Q: The target is protein archease from a Chloroflexota bacterium.

Target sequence: MNAEFEIMEHTADVGIIAYGDNLSELFANAAKGLFSLIAELDNIEEGMFRDMEVTAPDRESLLVTWLNELIYLFDTENIIFRKFDIVQLDEKHLKARSYGRKVNATKHEIKTGVKAATYHMLEIKKTNGYQARVVFDI

Starting minibinder: NILKEILEGIPEEFIKDNANFITEEEPSKGGYYFDKKEGKFKLSPNGKEKEVEDSIIRIKLIAELKRLTFRYKDKPNSEAYKKAKELLAKAEAQ

Predicted structure:
Amino acid sequence: MNAEFEIMEHTADVGIIAYGDNLSELFANAAKGLFSLIAELDNIEEGMFRDMEVTAPDRESLLVTWLNELIYLFDTENIIFRKFDIVQLDEKHLKARSYGRKVNATKHEIKTGVKAATYHMLEIKKTNGYQARVVFDI
Amino acid sequence: NILKEILEGIPEEFIKDNANFITEEEPSKGGYYFDKKEGKFKLSPNGKEKEVEDSIIRIKLIAELKRLTFRYKDKPNSEAYKKAKELLAKAEAQ
């Protein structure tokens, strides 16, 4: 049984290794890993959502583009996302509904600021299931 | 090319502070860039170049301009902030 993701810390680099039985699950678990860096997720209600659509030239860049859109929504709308429903995913296009709650400073624990998901050491590979490595700019 | 004009109008300090912004040289750690020699937008993920369609570049540019305008919203009178907002509006009108 595979974990959904692992936190990766090397010297100055912070990132995740995400896992999934398919690409949609992989992308959802990568997003969950991102938000686990941003905030404590145990207490986050799923009372609101945002529909999201991103496009990129290939699946690796699509993953980074999606994670960066999530970071943008956190920064601008103050929503902590914790559940991700991937509605459509192909090599260049993703549609999702992401669920969460607006930040409430008295209830929510914010951990690490994440500036961006990067292309540094970016990799998606398939063995038994899918695995992705993403490095963040903190 | 309106996308190139928009990119050229972005203040250099915004480019330096954004690891994923569209650069004018192939980035050593991968990313989007404008290849001046070929006059084309490219993406260099995993060490291999590929040409990127203008429609995708427009989407990426809008996203980065929104990020830039939000990042500097506390300096609304700066030339950089005002220019980023102008360029965002121009890109969105396309």

A: All structures and effects described here are computed predictions, untested by experiment.

Q: Does F70W, in the binder's third helix, disrupt its association with the target?

A: The starting design has no reliable placement on the target, so the partners of Phe70 are unknown. Yes, association is predicted to be disrupted. The variant cannot be placed reliably either, leaving the cost of the larger ring unexplained. Phe70 stays.

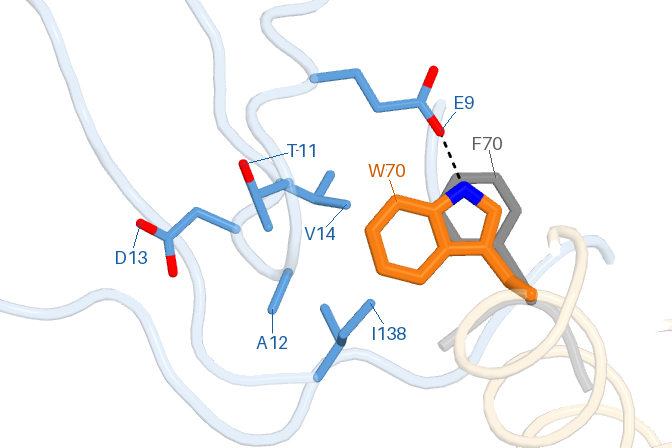
F70W, with the old binder overlaid on the new pose, shows the old side chain in gray, the new in orange, and target residues including Glu9, Asp13 and Ile138 in blue. Only one of the repeated predictions is pictured each time, with dashes for its possible hydrogen bonds; the description keeps to bonds found in a majority of the models.

Q: Would R67E, in the same helix, strengthen how the binder grips the target?

A: Arg67 has no assignable contacts in the starting design. No, the predicted grip weakens. The substitution turns a positive charge negative, but without a trustworthy pose that cannot be tied to any target residue.

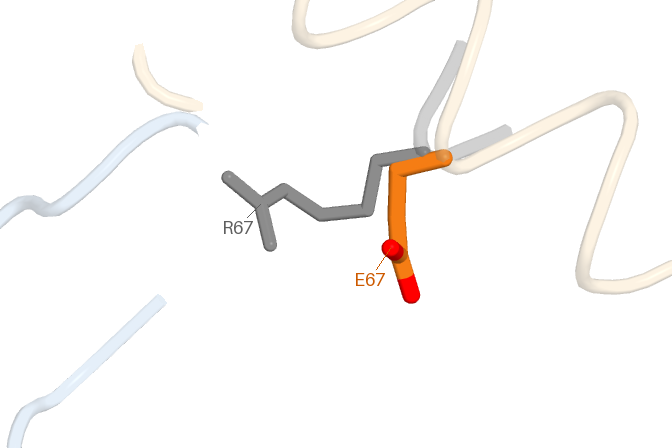
R67E is shown in overlay, with no target residue near enough to draw.

Q: If we introduce E64Q, also in the third helix, should we expect the binder to improve?

A: What Glu64 touches is likewise uncertain. No, expect no meaningful change. Glutamine removes the charge while keeping a similar shape, and the docking remains unresolved. The starting sequence is still the best design so far.

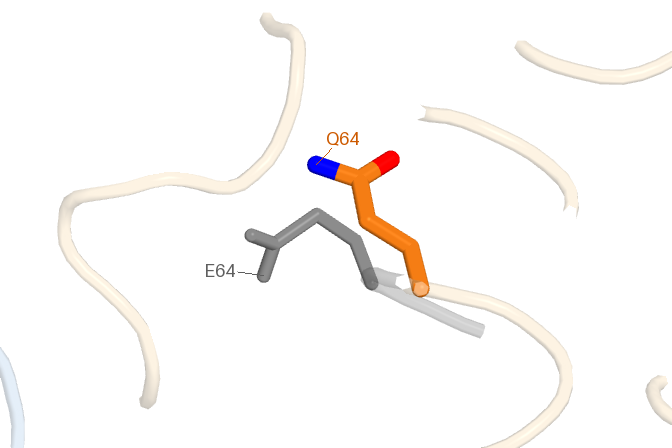
E64Q is shown with no target residue within drawing range.

Q: Can the G30L variant out-bind the best design so far?

A: Gly30 lies in a binder loop, with no established partner. No, the variant is predicted to fall short. Its placement is uncertain too, though leucine may restrict a loop that relies on glycine's backbone freedom.

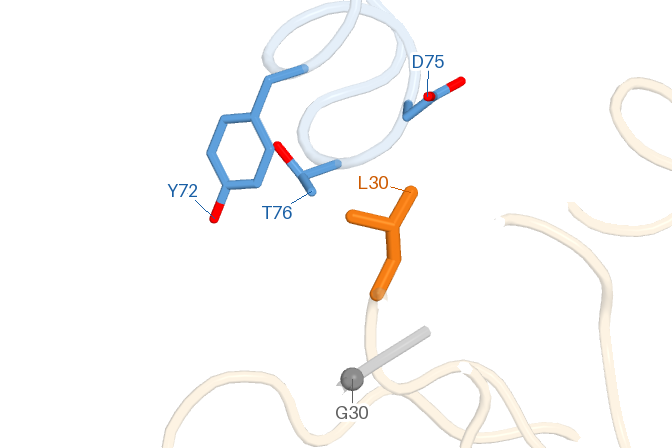
G30L is shown in overlay near target Tyr72, Asp75 and Thr76.

Q: Would Y32Q, in the binder's first strand, tighten or loosen the grip?

A: The contacts of Tyr32 cannot be read from the starting model. The substitution is expected to loosen it. No dependable pose emerges, but losing a broad aromatic side chain well suited to strands is a plausible cost.

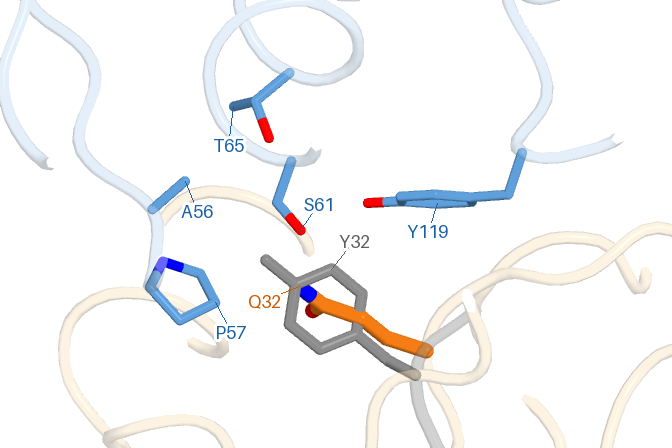
Y32Q appears with target residues including Pro57, Ser61 and Tyr119.

Q: Is complex formation favoured or disfavoured by G31S, next door in that strand?

A: Gly31 also lacks defined contacts here. Formation is predicted to be disfavoured. The variant's binding mode is unclear, so it is only a guess that the position has little room for a side chain.

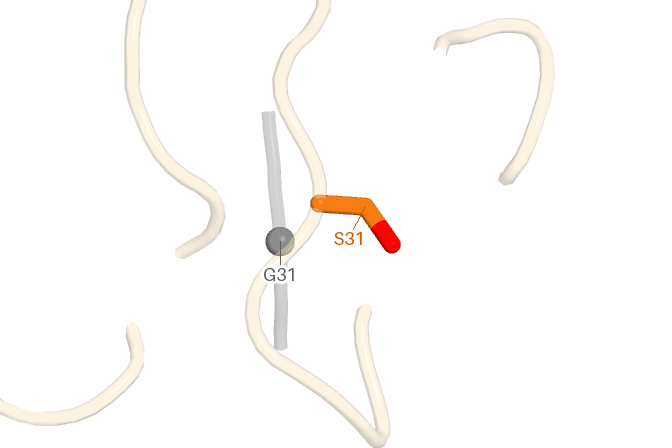
G31S is shown in overlay, with no target residue close enough to include.

Q: Does K29P disrupt association?

A: Lys29 sits in the binder loop before that strand, its partners undetermined. Yes, the model indicates poorer association, again with no settled pose. Proline removes a charge and a backbone hydrogen-bond donor and stiffens the chain, any of which might matter.

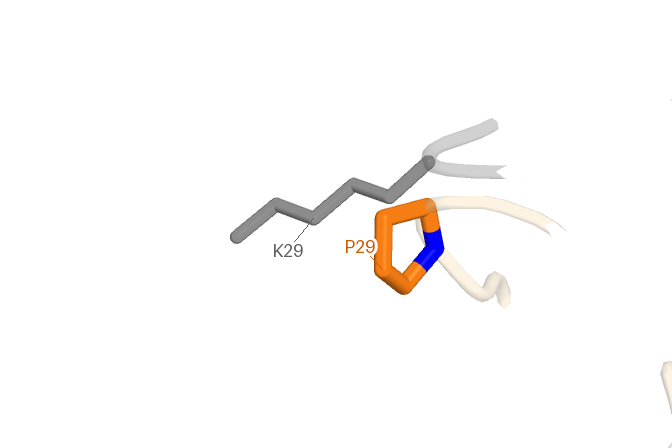
K29P is shown in overlay, without nearby target residues.

Q: Would Y32L strengthen the grip?

A: This replaces the same binder tyrosine, whose contacts remain unknown. No, it weakens predicted binding, and the starting design stays. There is no reliable interface to inspect, but since polar glutamine and nonpolar leucine both do worse, the tyrosine ring itself may be what counts.

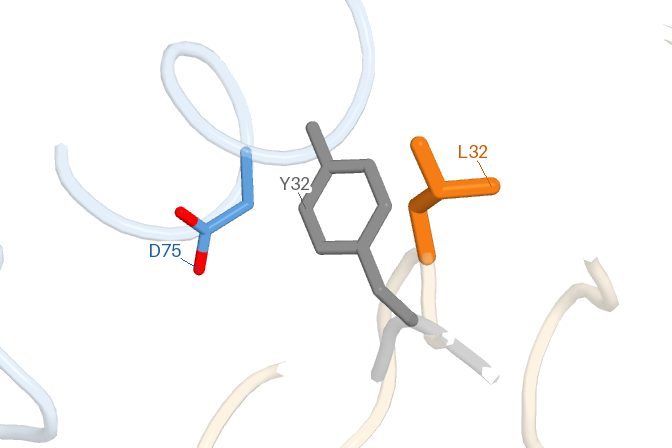
Y32L is shown in overlay near target Asp75.

Q: If we introduce P45I, in the binder's second strand, should we expect improvement?

A: Pro45 has no contacts that can be trusted. Yes, a large improvement is expected, and this becomes the best design so far. The binder now has a well-defined pose, with Ile45 resting against the target's loop residues Tyr119 and Leu122. Isoleucine probably helps both by covering this hydrophobic patch and by suiting a strand better than proline does.

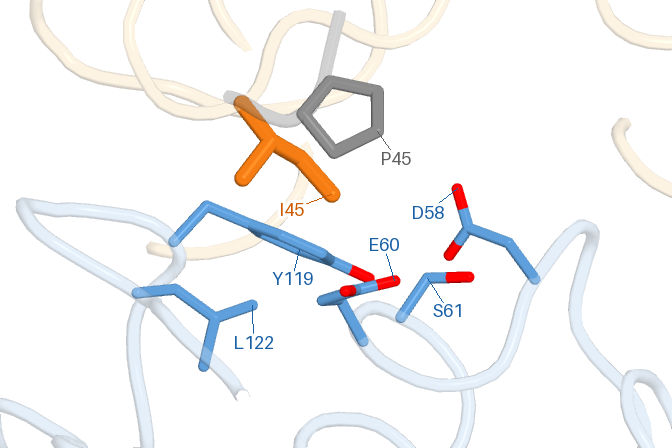
P45I appears with target residues including Glu60, Tyr119 and Leu122.

Q: Can an I45K variant out-bind that design?

A: It replaces the side chain lying against target Tyr119 and Leu122. No, it is predicted to fall far short. The well-defined pose is lost, likely because a flexible, charged lysine is a poor match for those hydrophobic partners.

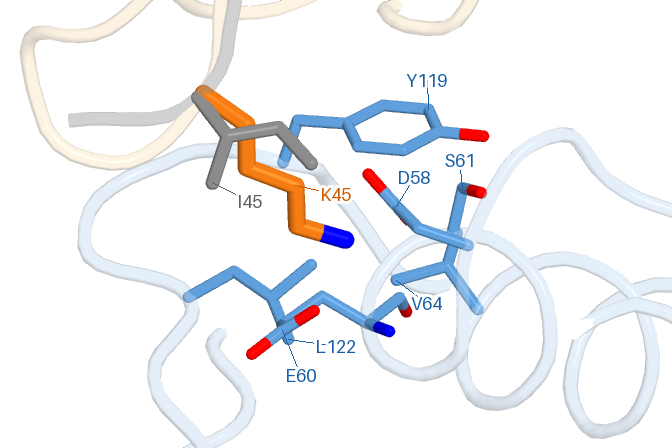
I45K is overlaid on the earlier pose, beside target residues including Glu60, Tyr119 and Leu122.

Q: Would G31I tighten or loosen the grip?

A: With Ile45 in place, binder Gly31 just grazes target Tyr119. The modelled grip loosens greatly, and the variant has no dependable placement. As serine also does worse here, the position seems to need glycine's small size or its unusual backbone angles.

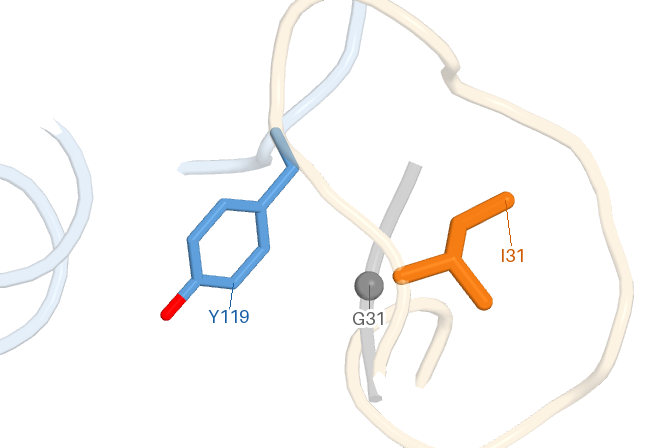
G31I is overlaid on the earlier pose beside target Tyr119.

Q: Is complex formation favoured or disfavoured by S28A?

A: Ser28, in a binder loop, makes no consistent contact with the target. Formation is predicted to be favoured, and S28A is carried forward with P45I. Ala28 has no regular partner either, but contacts shift elsewhere. Binder Lys29 now leans on target His120 and shares a backbone-to-backbone hydrogen bond with it, and binder Asn20 hydrogen-bonds to the backbone of target Ala117. Meanwhile, binder Lys60 loses hydrogen bonds to target Thr65 and the Thr55 backbone. The benefit looks indirect, perhaps a change in how the loop settles.

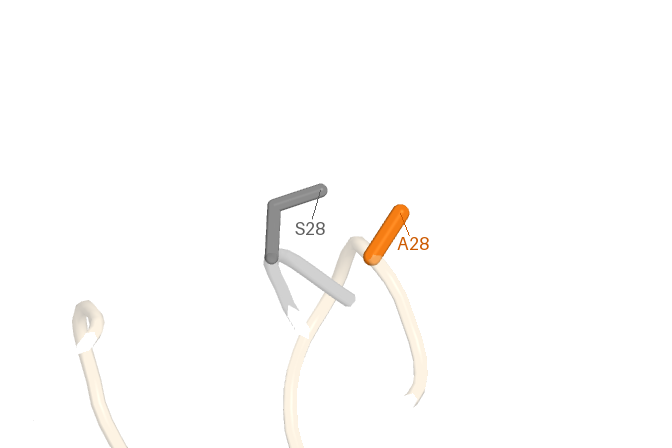
S28A is shown with no target residue close enough to draw.

Q: Does L43K, in the binder's second strand, disrupt association?

A: Leu43 nestles against target Pro57 and Tyr119. Yes, association is predicted to be severely disrupted. No credible pose remains, which suggests that a charge is poorly tolerated against these rings.

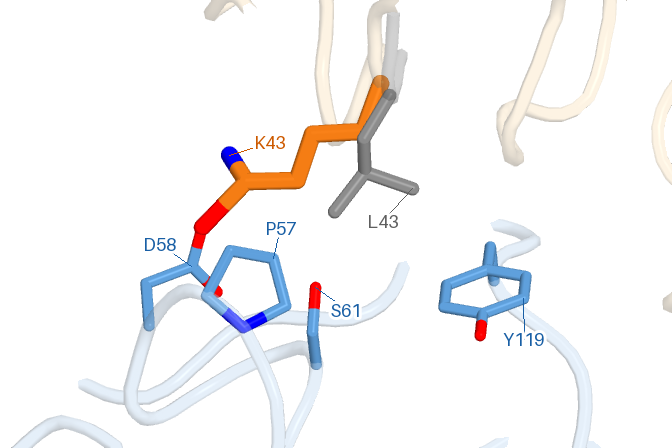
L43K appears with target Pro57, Asp58, Ser61 and Tyr119.

Q: Would L43Y strengthen the grip?

A: The starting point is again leucine against target Pro57 and Tyr119. No, predicted binding stays roughly where it is, so Leu43 is retained. Tyr43 keeps those partners and also reaches target Asp58 and Ser61. Elsewhere, binder Asn20 meets target Tyr119, binder Tyr32 hydrogen-bonds to target Ser61, and binder Ile45 touches target Glu60. The added contacts bring no clear gain, perhaps because leucine already supplies the nonpolar surface that matters.

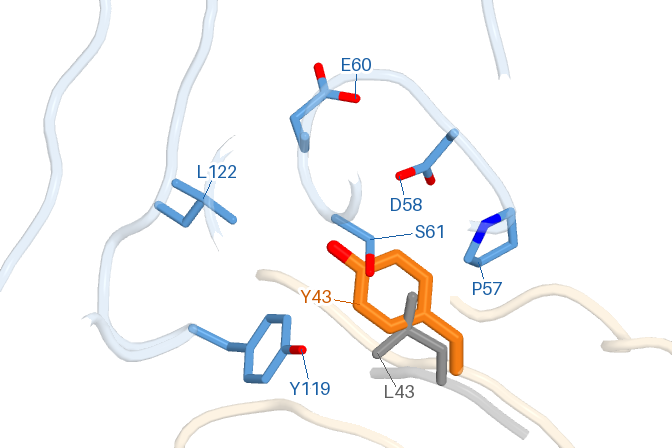
L43Y appears with target residues including Pro57, Asp58, Ser61 and Tyr119.

Q: If we introduce I45M, should we expect the binder to improve?

A: Ile45 spans target Tyr119 and Leu122. No, expect a steep decline. Met45 still touches target Leu122, but meets Glu60 in place of Tyr119. With proline and lysine also far behind, the likely requirement is isoleucine's compact, branched shape as well as its hydrophobicity.

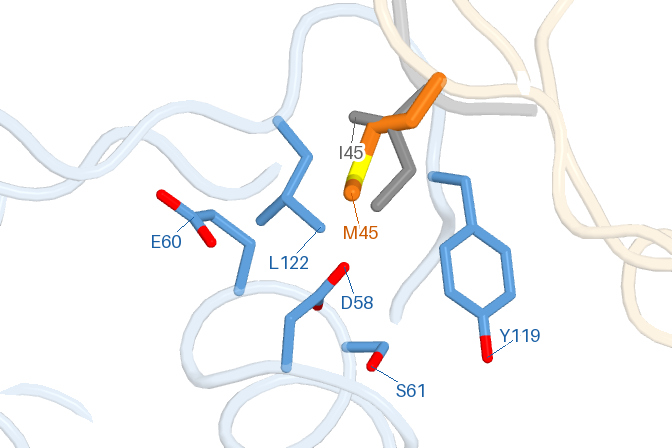
I45M appears with target residues including Glu60, Tyr119 and Leu122.

Q: Can the K60H variant out-bind the best design so far?

A: Lys60, in the binder's third helix, hydrogen-bonds to target Tyr119 at this stage. Yes, the variant is predicted to bind better, and K60H is kept. His60 has no persistent target contact, but binder Ala19 now rests on target Asp137, and binder Asn20 on target Tyr119. Removing the long, charged lysine may let that binder loop seat more closely, although the contacts do not establish the cause.

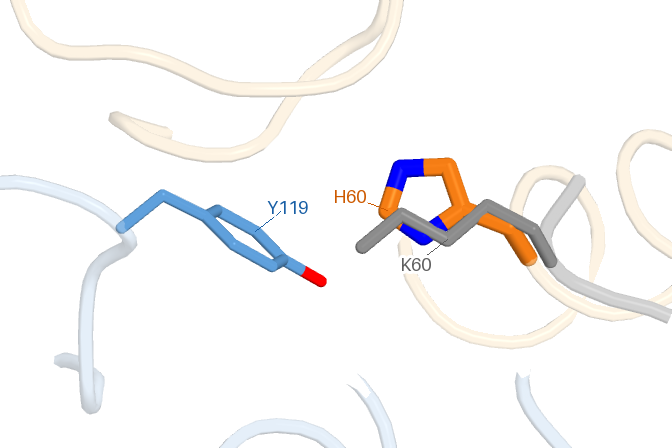
K60H appears with target Tyr119.

Q: Would I56T, in the same helix, tighten or loosen the grip?

A: Ile56 lies against target Pro57. Neither, according to the prediction, and Ile56 stays. Thr56 maintains that contact, so a smaller, more polar side chain with similar branching appears to be enough.

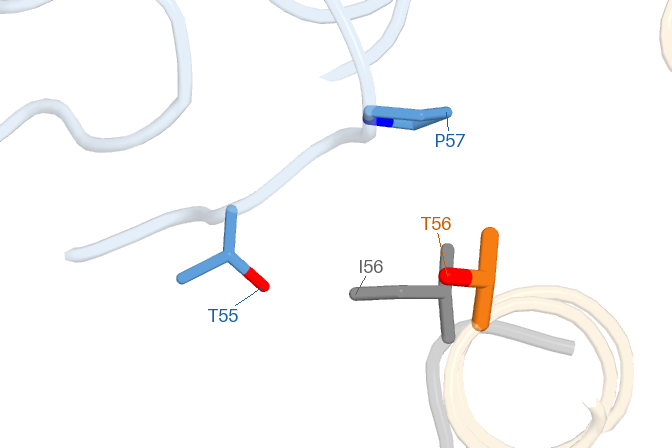
I56T appears with target Thr55 and Pro57.

Q: Is complex formation favoured or disfavoured by R67V?

A: Binder Arg67 lies along the target's helical residues Asn68 and Tyr72 and hydrogen-bonds to the Asn68 backbone. Neither; predicted formation is about the same, and Arg67 stays. Val67 only brushes target Tyr72, while binder Arg71 gains a hydrogen bond to the backbone of target Lys115, which may compensate. Arginine thus seems dispensable. The decline with glutamate might reflect its negative charge, though that comparison uses the starting design.

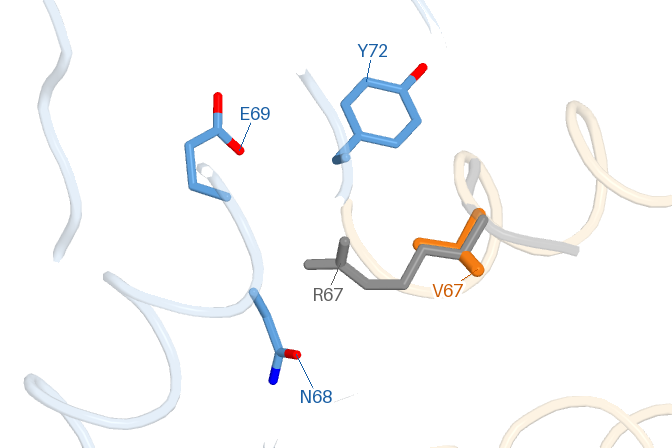
R67V appears with target Asn68, Glu69 and Tyr72.

Q: Which design comes out best overall?

A: The one carrying S28A+P45I+K60H. It is predicted to bind far better than the start, with a confidently modelled interface.

Its sequence: NILKEILEGIPEEFIKDNANFITEEEPAKGGYYFDKKEGKFKLSINGKEKEVEDSIIRIHLIAELKRLTFRYKDKPNSEAYKKAKELLAKAEAQ

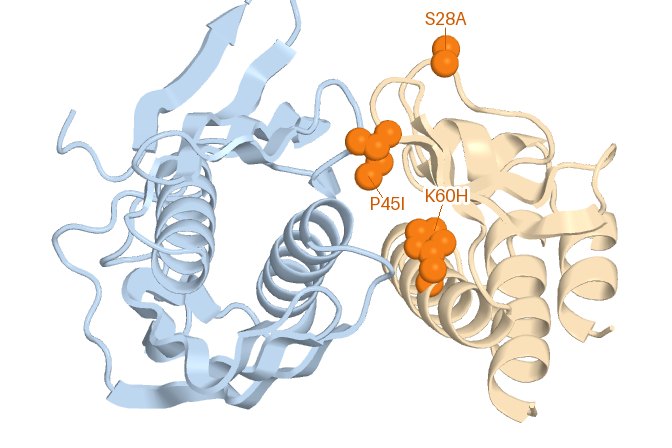
The whole complex shows the target in pale blue and the binder in pale orange, with the side chains changed by S28A+P45I+K60H as orange spheres.

Q: What does this target want from a binder?

A: The predictions favour well-fitted nonpolar side chains against the target's loop residues Pro57, Tyr119 and Leu122. On the binder, that means isoleucine at 45 and leucine or tyrosine at 43. They also favour keeping binder Tyr32, which covers target Pro57 and Tyr119 in the best design, and the glycines at 30 and 31.

Hydrogen bonds to the target's backbone surround this patch, running from binder Asn20, Lys29, Asn46 and Lys50 to target Ala117, His120, Leu122 and Pro57, respectively. Binder Lys50 also forms a salt bridge with target Asp58, though no variant probes positions 20, 46 or 50. On the target's helical surface, binder Lys66 and Arg67 meet target Tyr72, and binder Phe70 meets target Asp75 and Thr76. The binder tolerates threonine at 56 and valine at 67, while alanine at 28 and histidine at 60 are favoured without lasting target contacts of their own.

The predictions argue against lysine at binder position 43 or 45, methionine or proline at 45, and bulk at 31 most strongly. They also disfavour proline at 29, leucine at 30, serine at 31, glutamine or leucine at 32, glutamate at 67 and tryptophan at 70.